Target, a TNase-like domain-containing protein from Alphaproteobacteria: MIPPPDPPAIIGQASVIDGDTLEIHGQRIRLWGIDAPESGQTCERGGQTYRCGQQAALRLARDIDGQVVTCAPHGRRDRYRRIVAKCSINMVSDSEWERVDVPVDLAAGLVVVGWAVDFPRYSGGEYADEEAMARESRNGMHAGTFIAPWEWRGRPR

Starting binder, a nanobody (VHH): QVQLQESGGGLVAAGGSLRLSCAASGNISSIVVMGWYRQAPGKERELVASITYRGITNYADSVKGRFTISRDNAKNTVYLAMASLKPEDTAVYYCAAASAADVPLGVLTPDSAGYWGQGTQVTVSS

Predicted structure:
């Protein structure tokens, strides 16, 4: 008897929908464990309001840089029927005699550059260290002030 | 505003061992990855090993099983333990580091390293 294979990863070119949502092969994929500012969300830096939701999406797209994304489903679909996954790319470094592939977690990268926050309710604190580093370094949204994306979504008005 | 200070290079016989150290100072909370490059005469600088702030290591195939990178978080120091040294390991070894702003996702590349040490010579004689 052959044991069942692990659930397959979703692999392909990704379109960035917003700072924590990708689309691969027509499937919407939510990055597990983080929360990025909403598309319409604004933040403050140096007395100026800016569209931090747009900046988060642009940063995710830049990090992907057209590379193939591998998403490993993690848990159940969310309430919007998106696949929830840990997604990675392989960064490549050439050397005189070898290539070095490094799988890089896209969610961790967004948190450490300050364009997403750890979402502890779902992550159990998985990205808290990245968030602390981003805060201490004043990266991204941490260079000013912002409302947590889950709080922004819950605003009356 | 990060400074890297290497130590531990020198001359060693083939089959011998050597340990490099790289102490980081300055605004080190922004550093997400540190590592070692080497450059032999007439060759391009190449990644040898890297270690992320999460302790994830990466090695060039040519040194796997012989070299070990480690980090002492309390001392902000990265070590490269080199064993079973060969003459082709002869090079100047550079400590390198990158901040979150300089690298996507904690990967160290020659183009993305924002901070470099001055280099320490390792010479392996036959």
């Amino acid at each position: 008897m052959i044991p069942p294979p692990d659930p397959p990863a979703i692999i392909g070119q990704a379109s960035v929908i917003d700072g924590d949502t990708l689309e691969i092969h027509g499937q919407r994929i939510r990055l597990w464990g983080i929360d990025a500012p909403e598309s319409g969300q604004t933040c403050e830096r140096g007395g100026q309001t800016y569209r931090c939701g747009q900046q988060a999406a642009l940063r995710l797209a830049r990090d992907i840089d057209g590379q193939v994304v591998t998403c490993a489903p993690h848990g159940r679909r969310d309430r919007y029927r998106r696949i929830v996954a840990k997604c990675s790319i392989n960064m490549v470094s050439d050397s005189e005699w070898e290539r070095v592939d490094v799988p890089v977690d896209l969610a961790a990268g967004l948190v450490v550059v300050g364009w997403a926050v750890d979402f502890p309710r779902y992550s159990g604190g998985e990205y808290a260290d990245e968030e602390a580093m981003a805060r201490e370094s004043r990266n991204g949204m941490h260079a000013g002030t912002f409302i947590a994306p889950w709080e922004w979504r819950g605003r009356p008005r | 505003q990060v400074q890297l200070q290497e130590s531990g290079g020198g001359l060693v016989a083939a089959g011998g061992s050597l340990r490099l150290s790289c102490a980081a100072s300055g605004n080190i909370s922004s550093i997400v990855v540190m590592g070692w490059y080497r450059q032999a005469p007439g060759k391009e600088r190449e990644l040898v090993a890297s270690i992320t702030y999460r302790g994830i290591t990466n090695y060039a195939d040519s040194v796997k099983g012989r070299f070990t990178i480690s980090r002492d978080n309390a001392k902000n120091t990265v070590y490269l333990a080199m064993a079973s040294l060969k003459p082709e390991d002869t090079a100047v070894y550079y400590c390198a580091a990158a901040s979150a702003a300089d690298v996507p996702l904690g990967v160290l590349t020659p183009d993305s390293a924002g901070y470099w040490g001055q280099g320490t010579q390792v010479t392996v004689s036959s």

The target site combines helices bearing hydrophobic residues (Val112, Val113, Met133) and charged ones (Arg59, Asp63, Glu130) with strands bearing Ile89, Met91, Asp94 and Val104. Numbering is sequential along each chain and follows no antibody scheme.

All structures and outcomes here come from prediction, not from measurement. Each variant is built on and compared with the reference, the best design so far. At first this is the starting nanobody, which cannot be placed reliably on the target.

Ile31→Leu in CDR1 and Pro104→Leu in CDR3 leave predicted binding about the same. Neither design has a dependable pose, so there are no contacts to compare, and the mutations are dropped.

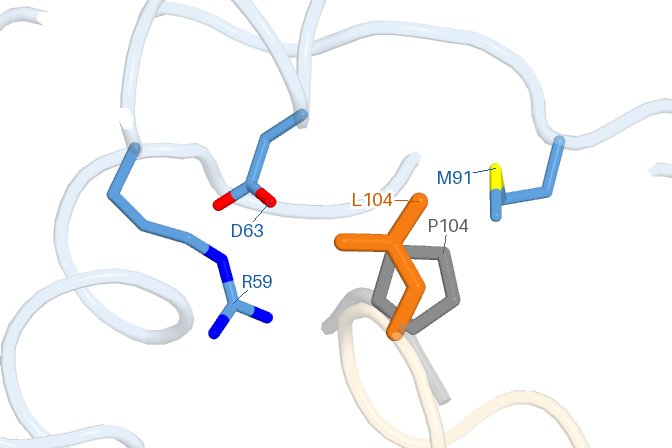
Pro104→Leu with target Arg59, Asp63 and Met91, showing the old side chain in gray, the new in orange and target residues in blue. The close-ups each come from a single predicted structure, whose polar contacts are dashed; only those that persist from model to model count as bonds in the text.

Ala101→Pro in CDR3 is predicted to improve binding and gives the new reference. The nanobody now adopts a defined pose, with its Pro101 against target Val113. Proline restricts the backbone, so it may hold the loop in a shape that suits this surface.

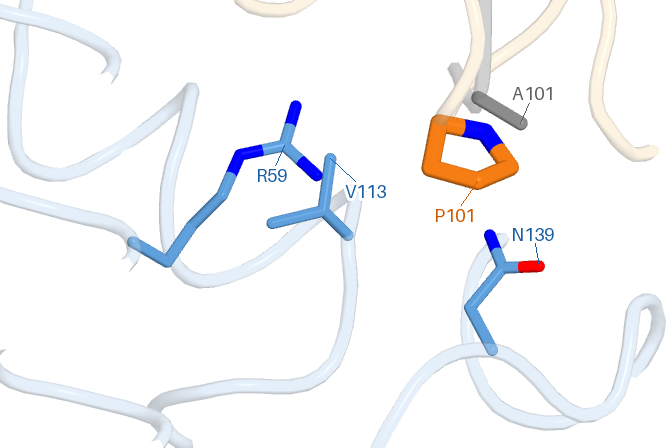
Ala101→Pro with target Arg59, Val113 and Asn139.

The variant with Ser50→Asn in CDR2 and Val107→Pro in CDR3 is expected to be a weaker binder. Ser50 has no stable contact in the reference, whereas Val107 rests on target Met91, and after the change the pose is uncertain. Proline may distort CDR3 here, though the asparagine could also contribute.

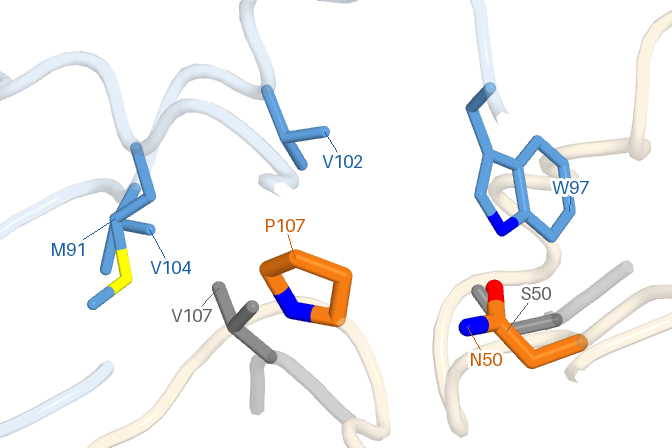
Val107→Pro and Ser50→Asn with target Met91, Trp97, Val102 and Val104.

Ala100→Gly and Pro104→Met, both in CDR3, are predicted to diminish binding sharply. In the reference, Ala100 sits against target Val112, and Pro104 grazes target Arg59, Asp63, Gly109 and Val113. The variant has no reliable pose, perhaps because it removes a packing methyl group and loosens the backbone at both positions.

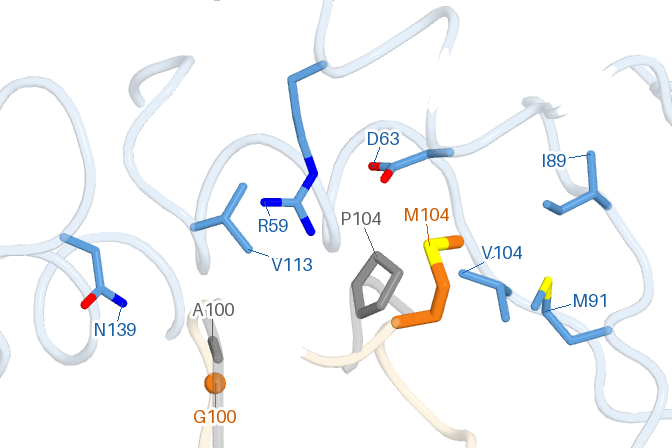
Pro104→Met and Ala100→Gly with target Arg59, Asp63, Val113 and their neighbours.

With Ser29→Val in CDR1 and Arg54→Asn in CDR2, the nanobody is predicted to bind far more weakly. Ser29 lies against target Glu136 and hydrogen-bonds to target Ser137. Arg54 forms salt bridges with target Glu126 and Glu130 and a hydrogen bond to the Glu126 backbone. Valine lacks the hydroxyl and asparagine the charge, and either loss could explain why no clear pose remains.

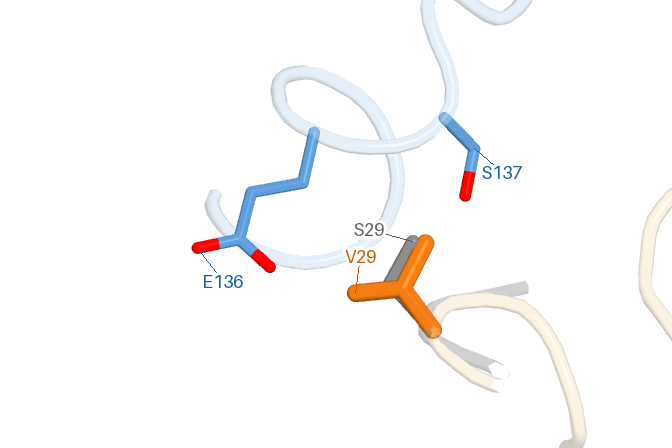
Ser29→Val with target Glu136 and Ser137.

The pair Pro104→Phe and Val107→Gly is inferior by the score. Phe104 gains packing against target Asp63, but Gly107 only brushes target Met91, and binder Leu105 leaves target Ile89. An aromatic ring beside a carboxylate is probably poor compensation for hydrophobic contact with the strands.

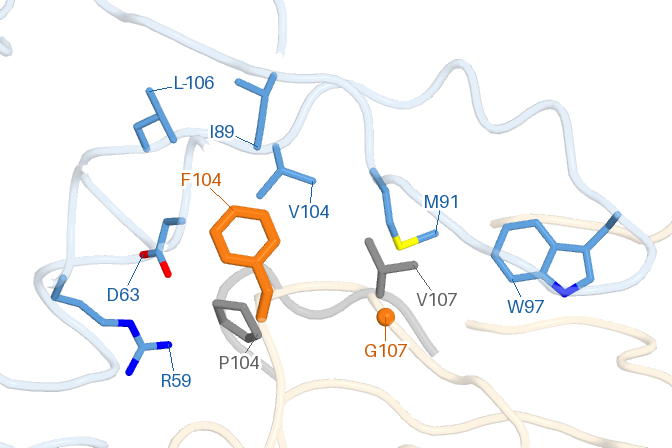
Pro104→Phe and Val107→Gly with target Asp63, Ile89, Met91 and nearby residues.

Ile31→Thr with the reversion Pro101→Ala is predicted to impair binding. Position 31 loses its faint contact with target Met133, and position 101 trades packing on target Val113 for a light touch on target Asn139. Binder Arg54 gains packing on target Glu130, but the overall result fits a useful role for the proline without isolating it.

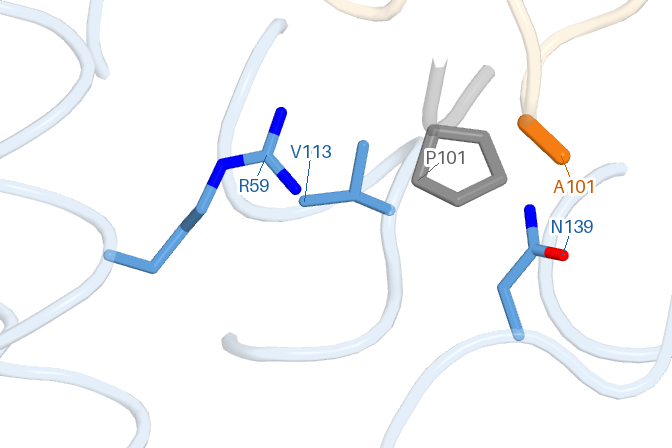
Pro101→Ala with target Arg59, Val113 and Asn139.

Pro110→Tyr in CDR3 is about level by the score and is not kept. Proline skims target Ser95 and tyrosine skims target Asp94, suggesting a peripheral position where a larger ring finds little to hold.

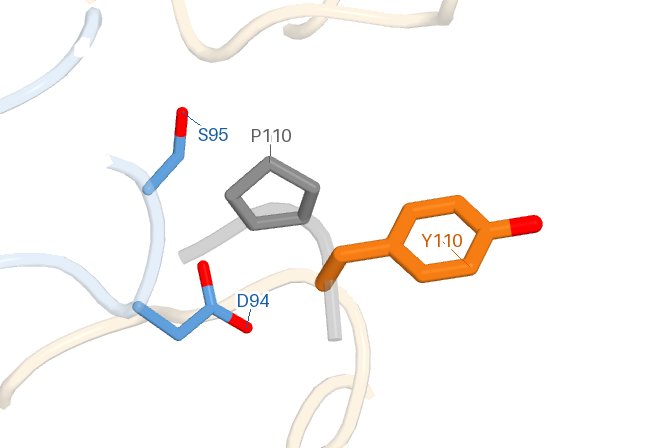
Pro110→Tyr with target Asp94 and Ser95.

Thr52→Ser in CDR2 and Leu105→Phe in CDR3 are predicted to boost binding, and both enter the reference. Leu105 contacts target Ile89, Met91 and Val104; phenylalanine keeps these and also reaches target Asp63, Leu106 and Gly109. Binder Pro104 settles against that glycine too. Neither residue at 52 makes a lasting contact, so the likelier cause is the ring filling a largely hydrophobic patch between strands and helices.

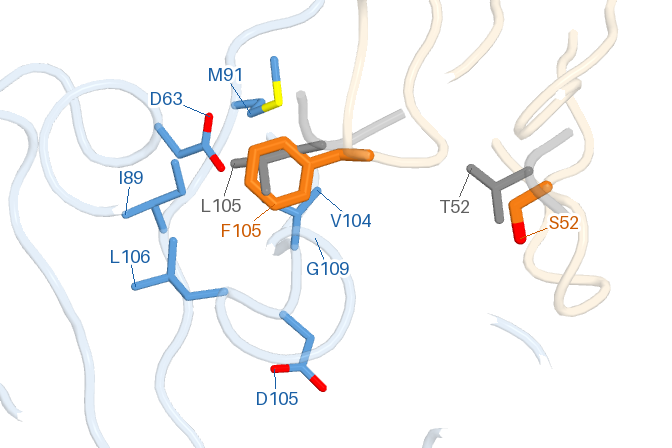
Leu105→Phe and Thr52→Ser with target Asp63, Ile89, Met91, Val104, Leu106 and Gly109.

Combining Ala100→Tyr, Leu108→Ser and Pro110→Arg in CDR3 gives what is expected to be a much weaker binder. The original residues respectively meet target Val112, graze target Ser93 and lean on target Asp94, while the variant cannot be placed reliably. Tyrosine may be too bulky for the alanine's space, although the three effects cannot be separated.

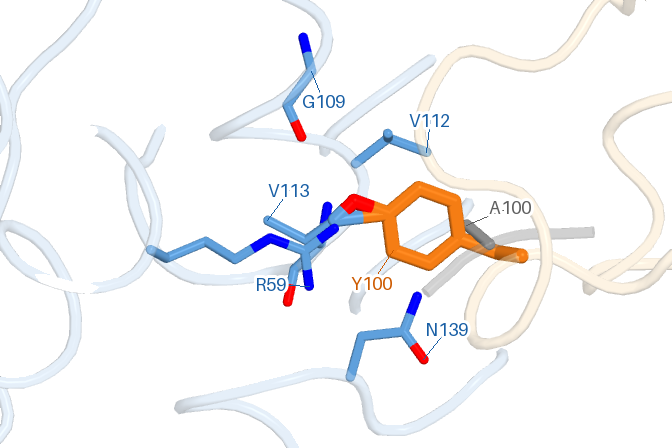
Ala100→Tyr with target Arg59, Gly109, Val112, Val113 and Asn139.

A variant carrying Ser30→Gly in CDR1 with Val103→Ser and Ser112→Thr in CDR3 is superior by the score and becomes the reference. Ser30 only brushes target Met133 and Ser137, whereas Gly30 hydrogen-bonds to Ser137 through its backbone. Binder positions 103 and 112 have no stable contacts before or after, and Pro101 loses its packing on target Val113. Glycine may help CDR1 fit the helix, but the gain belongs to the set.

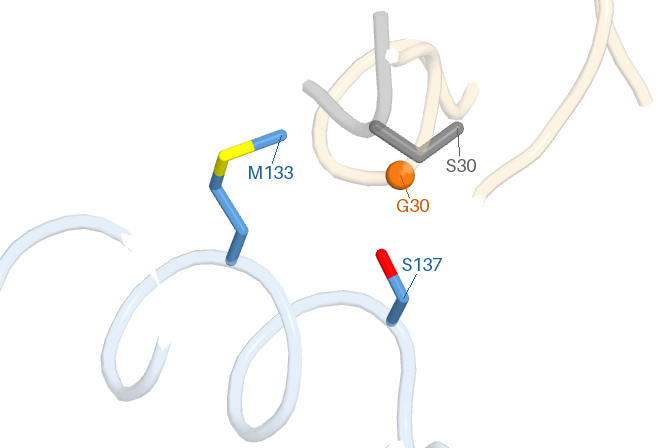
Ser30→Gly with target Met133 and Ser137.

Thr57→Ser in CDR2 and Phe105→Trp are predicted to diminish binding. Tryptophan retains target Met91, Val104 and Gly109 but gives up target Asp63, Ile89, Asp105 and Leu106. The pose shifts: position 57, previously unengaged, hydrogen-bonds to target Ser93 and Asp94, and binder Tyr53 and Ile56 gain packing. Meanwhile binder Ser29 loses its hydrogen bond, and Ala100 and Val107 lose their packing. The indole may be too large to sit as phenylalanine does.

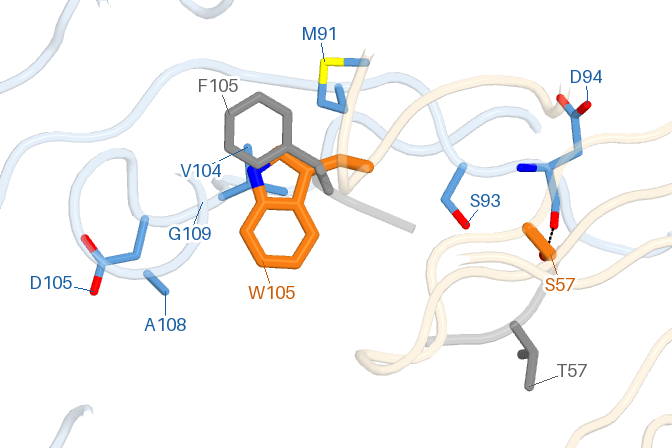
Phe105→Trp and Thr57→Ser with target Met91, Ser93, Asp94, Val104 and Gly109.

Together, Arg54→Leu, Thr57→Asp and Ala100→Val are inferior by the score. Leucine cannot keep the salt bridge to target Glu130, while Val100 still meets target Val112. In a shifted pose, binder Ile56, Asp57 and Tyr59 gain contacts with the target's strands and adjoining loop, but Ser29 loses its bond to target Ser137. The polar losses on the helical side plausibly outweigh these gains.

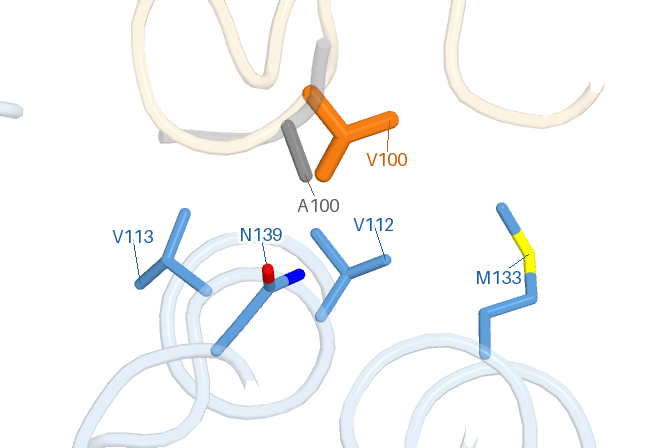
Ala100→Val with target Val112, Val113, Met133 and Asn139.

Ile31→Leu, Pro104→Leu and Val107→Ile are predicted to impair binding severely. Position 31 still grazes target Met133, position 104 moves from target Gly109 to Met91, and position 107 adds target Val102 to its Met91 contact. The cost seems to lie elsewhere, as hydrogen bonds vanish from binder Ser29 and Gly30 to target Ser137 and from binder Pro101 to target Arg59.

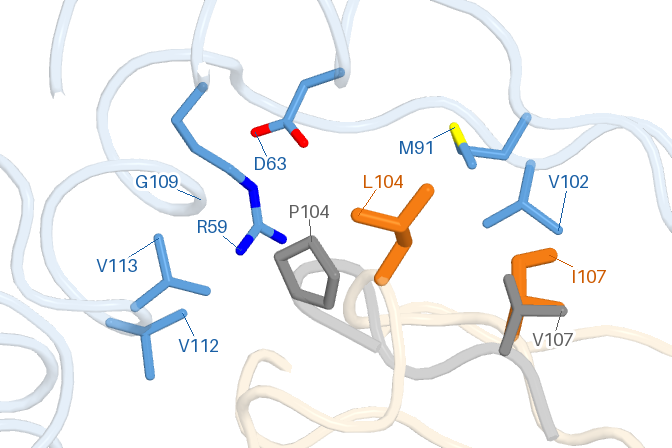
Pro104→Leu and Val107→Ile with target Arg59, Met91, Val102, Gly109 and their neighbours.

The variant with Ile31→Met, Arg54→Glu and Pro101→Lys is far inferior by the score. It has no trustworthy pose. Glu54 would put a negative charge beside target Glu130, the arginine's partner. Lysine replaces a rigid residue that bonds through its backbone to target Arg59 and rests on target Asn139. Either seems more disruptive than altering Ile31's marginal contact.

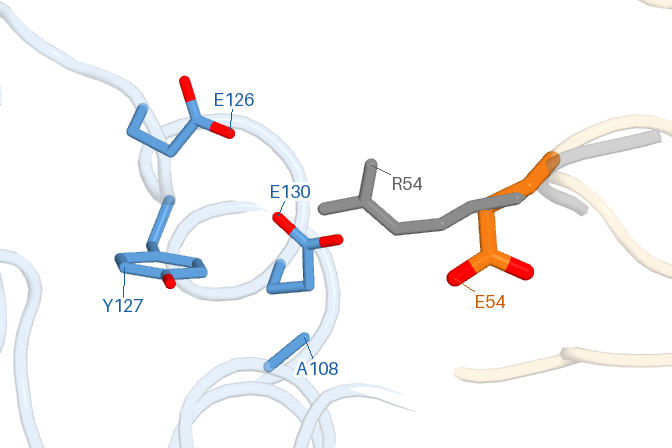
Arg54→Glu, laid onto the reference pose, with target Ala108, Glu126, Tyr127 and Glu130.

With the reversion Gly30→Ser and Tyr53→Ser in CDR2, the nanobody is predicted to bind much more weakly. Ser30 keeps the backbone bond to target Ser137, so that bond does not require glycine. Tyr53 hydrogen-bonds to target Glu130 and lies against both it and Met133, whereas the short serine hardly reaches the methionine. Losing the tyrosine is probably the main cost, despite new packing of binder Pro104 on target Val113.

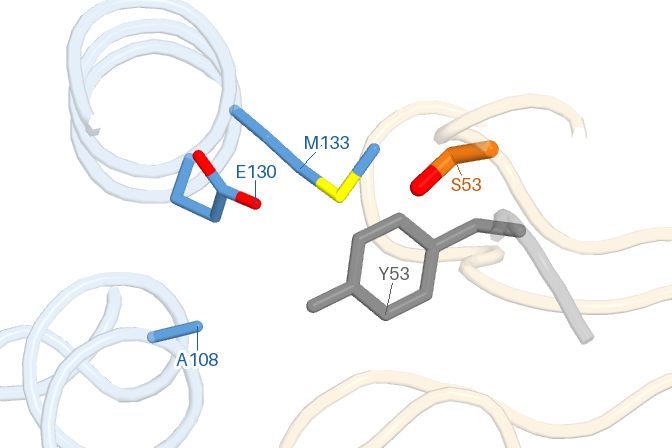
Tyr53→Ser with target Ala108, Glu130 and Met133.

A variant with Val33→Ala in CDR1 and Ser99→Glu in CDR3 is predicted to bind more tightly, and both mutations are kept. Neither position contacts the target consistently before or after, so the contacts do not explain the gain.

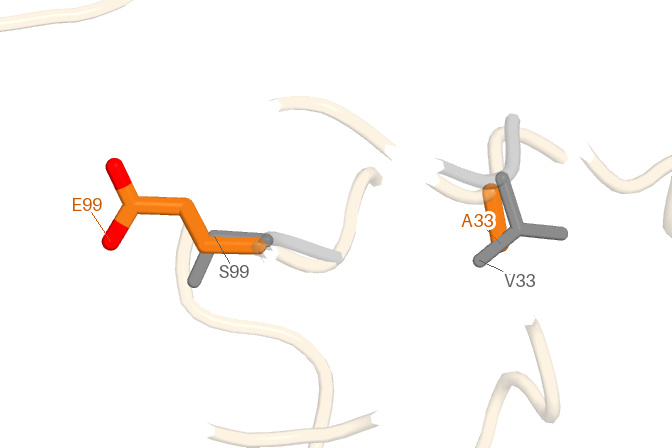
Val33→Ala and Ser99→Glu, with no target residue near enough to draw.

This variant is the best overall, with a confidently predicted interface, and is far superior to the start by the score: QVQLQESGGGLVAAGGSLRLSCAASGNISGIVAMGWYRQAPGKERELVASISYRGITNYADSVKGRFTISRDNAKNTVYLAMASLKPEDTAVYYCAAAEAPDSPFGVLTPDTAGYWGQGTQVTVSS

It carries Ser30→Gly, Val33→Ala, Thr52→Ser, Ser99→Glu, Ala101→Pro, Val103→Ser, Leu105→Phe and Ser112→Thr.

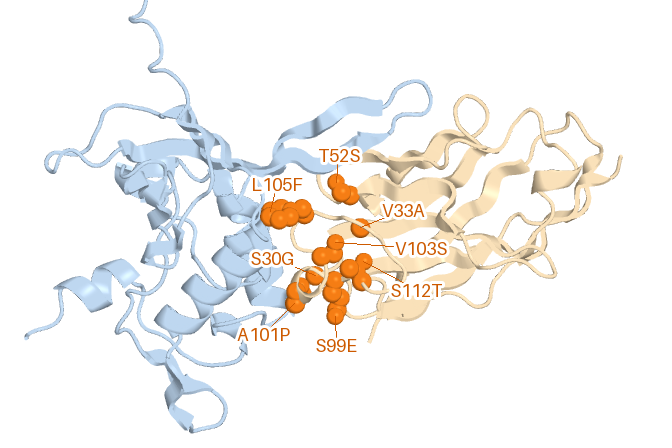
The final complex, with the target pale blue, the binder pale orange and side chains that differ from the start as orange spheres.

The predictions favor a hydrophobic CDR3 centred on Phe105, which covers target Ile89, Val104, Leu106 and Gly109. Around it they favor a compact Ala100 on target Val112, Val107 on target Met91, and prolines at binder positions 101 and 104. The target's helical side suits polar partners: the Ser29 hydroxyl and position 30 backbone for target Ser137, and an aromatic Tyr53 and positive Arg54 for target Glu130. In the final model, binder Thr57 to Tyr59 and framework Lys64, Gly65 and Thr68 also engage target Ser93 to Glu96, though no variant isolates their value.

The changes to avoid, all inferred from combined mutations, are tryptophan at binder position 105, glycine or tyrosine at 100, glycine or proline at 107, replacing either favored proline, shortening Tyr53, and removing or reversing the charge at 54. In these predictions, extra contact with the target's strands does not repay the loss of hydrogen bonds to its Ser137.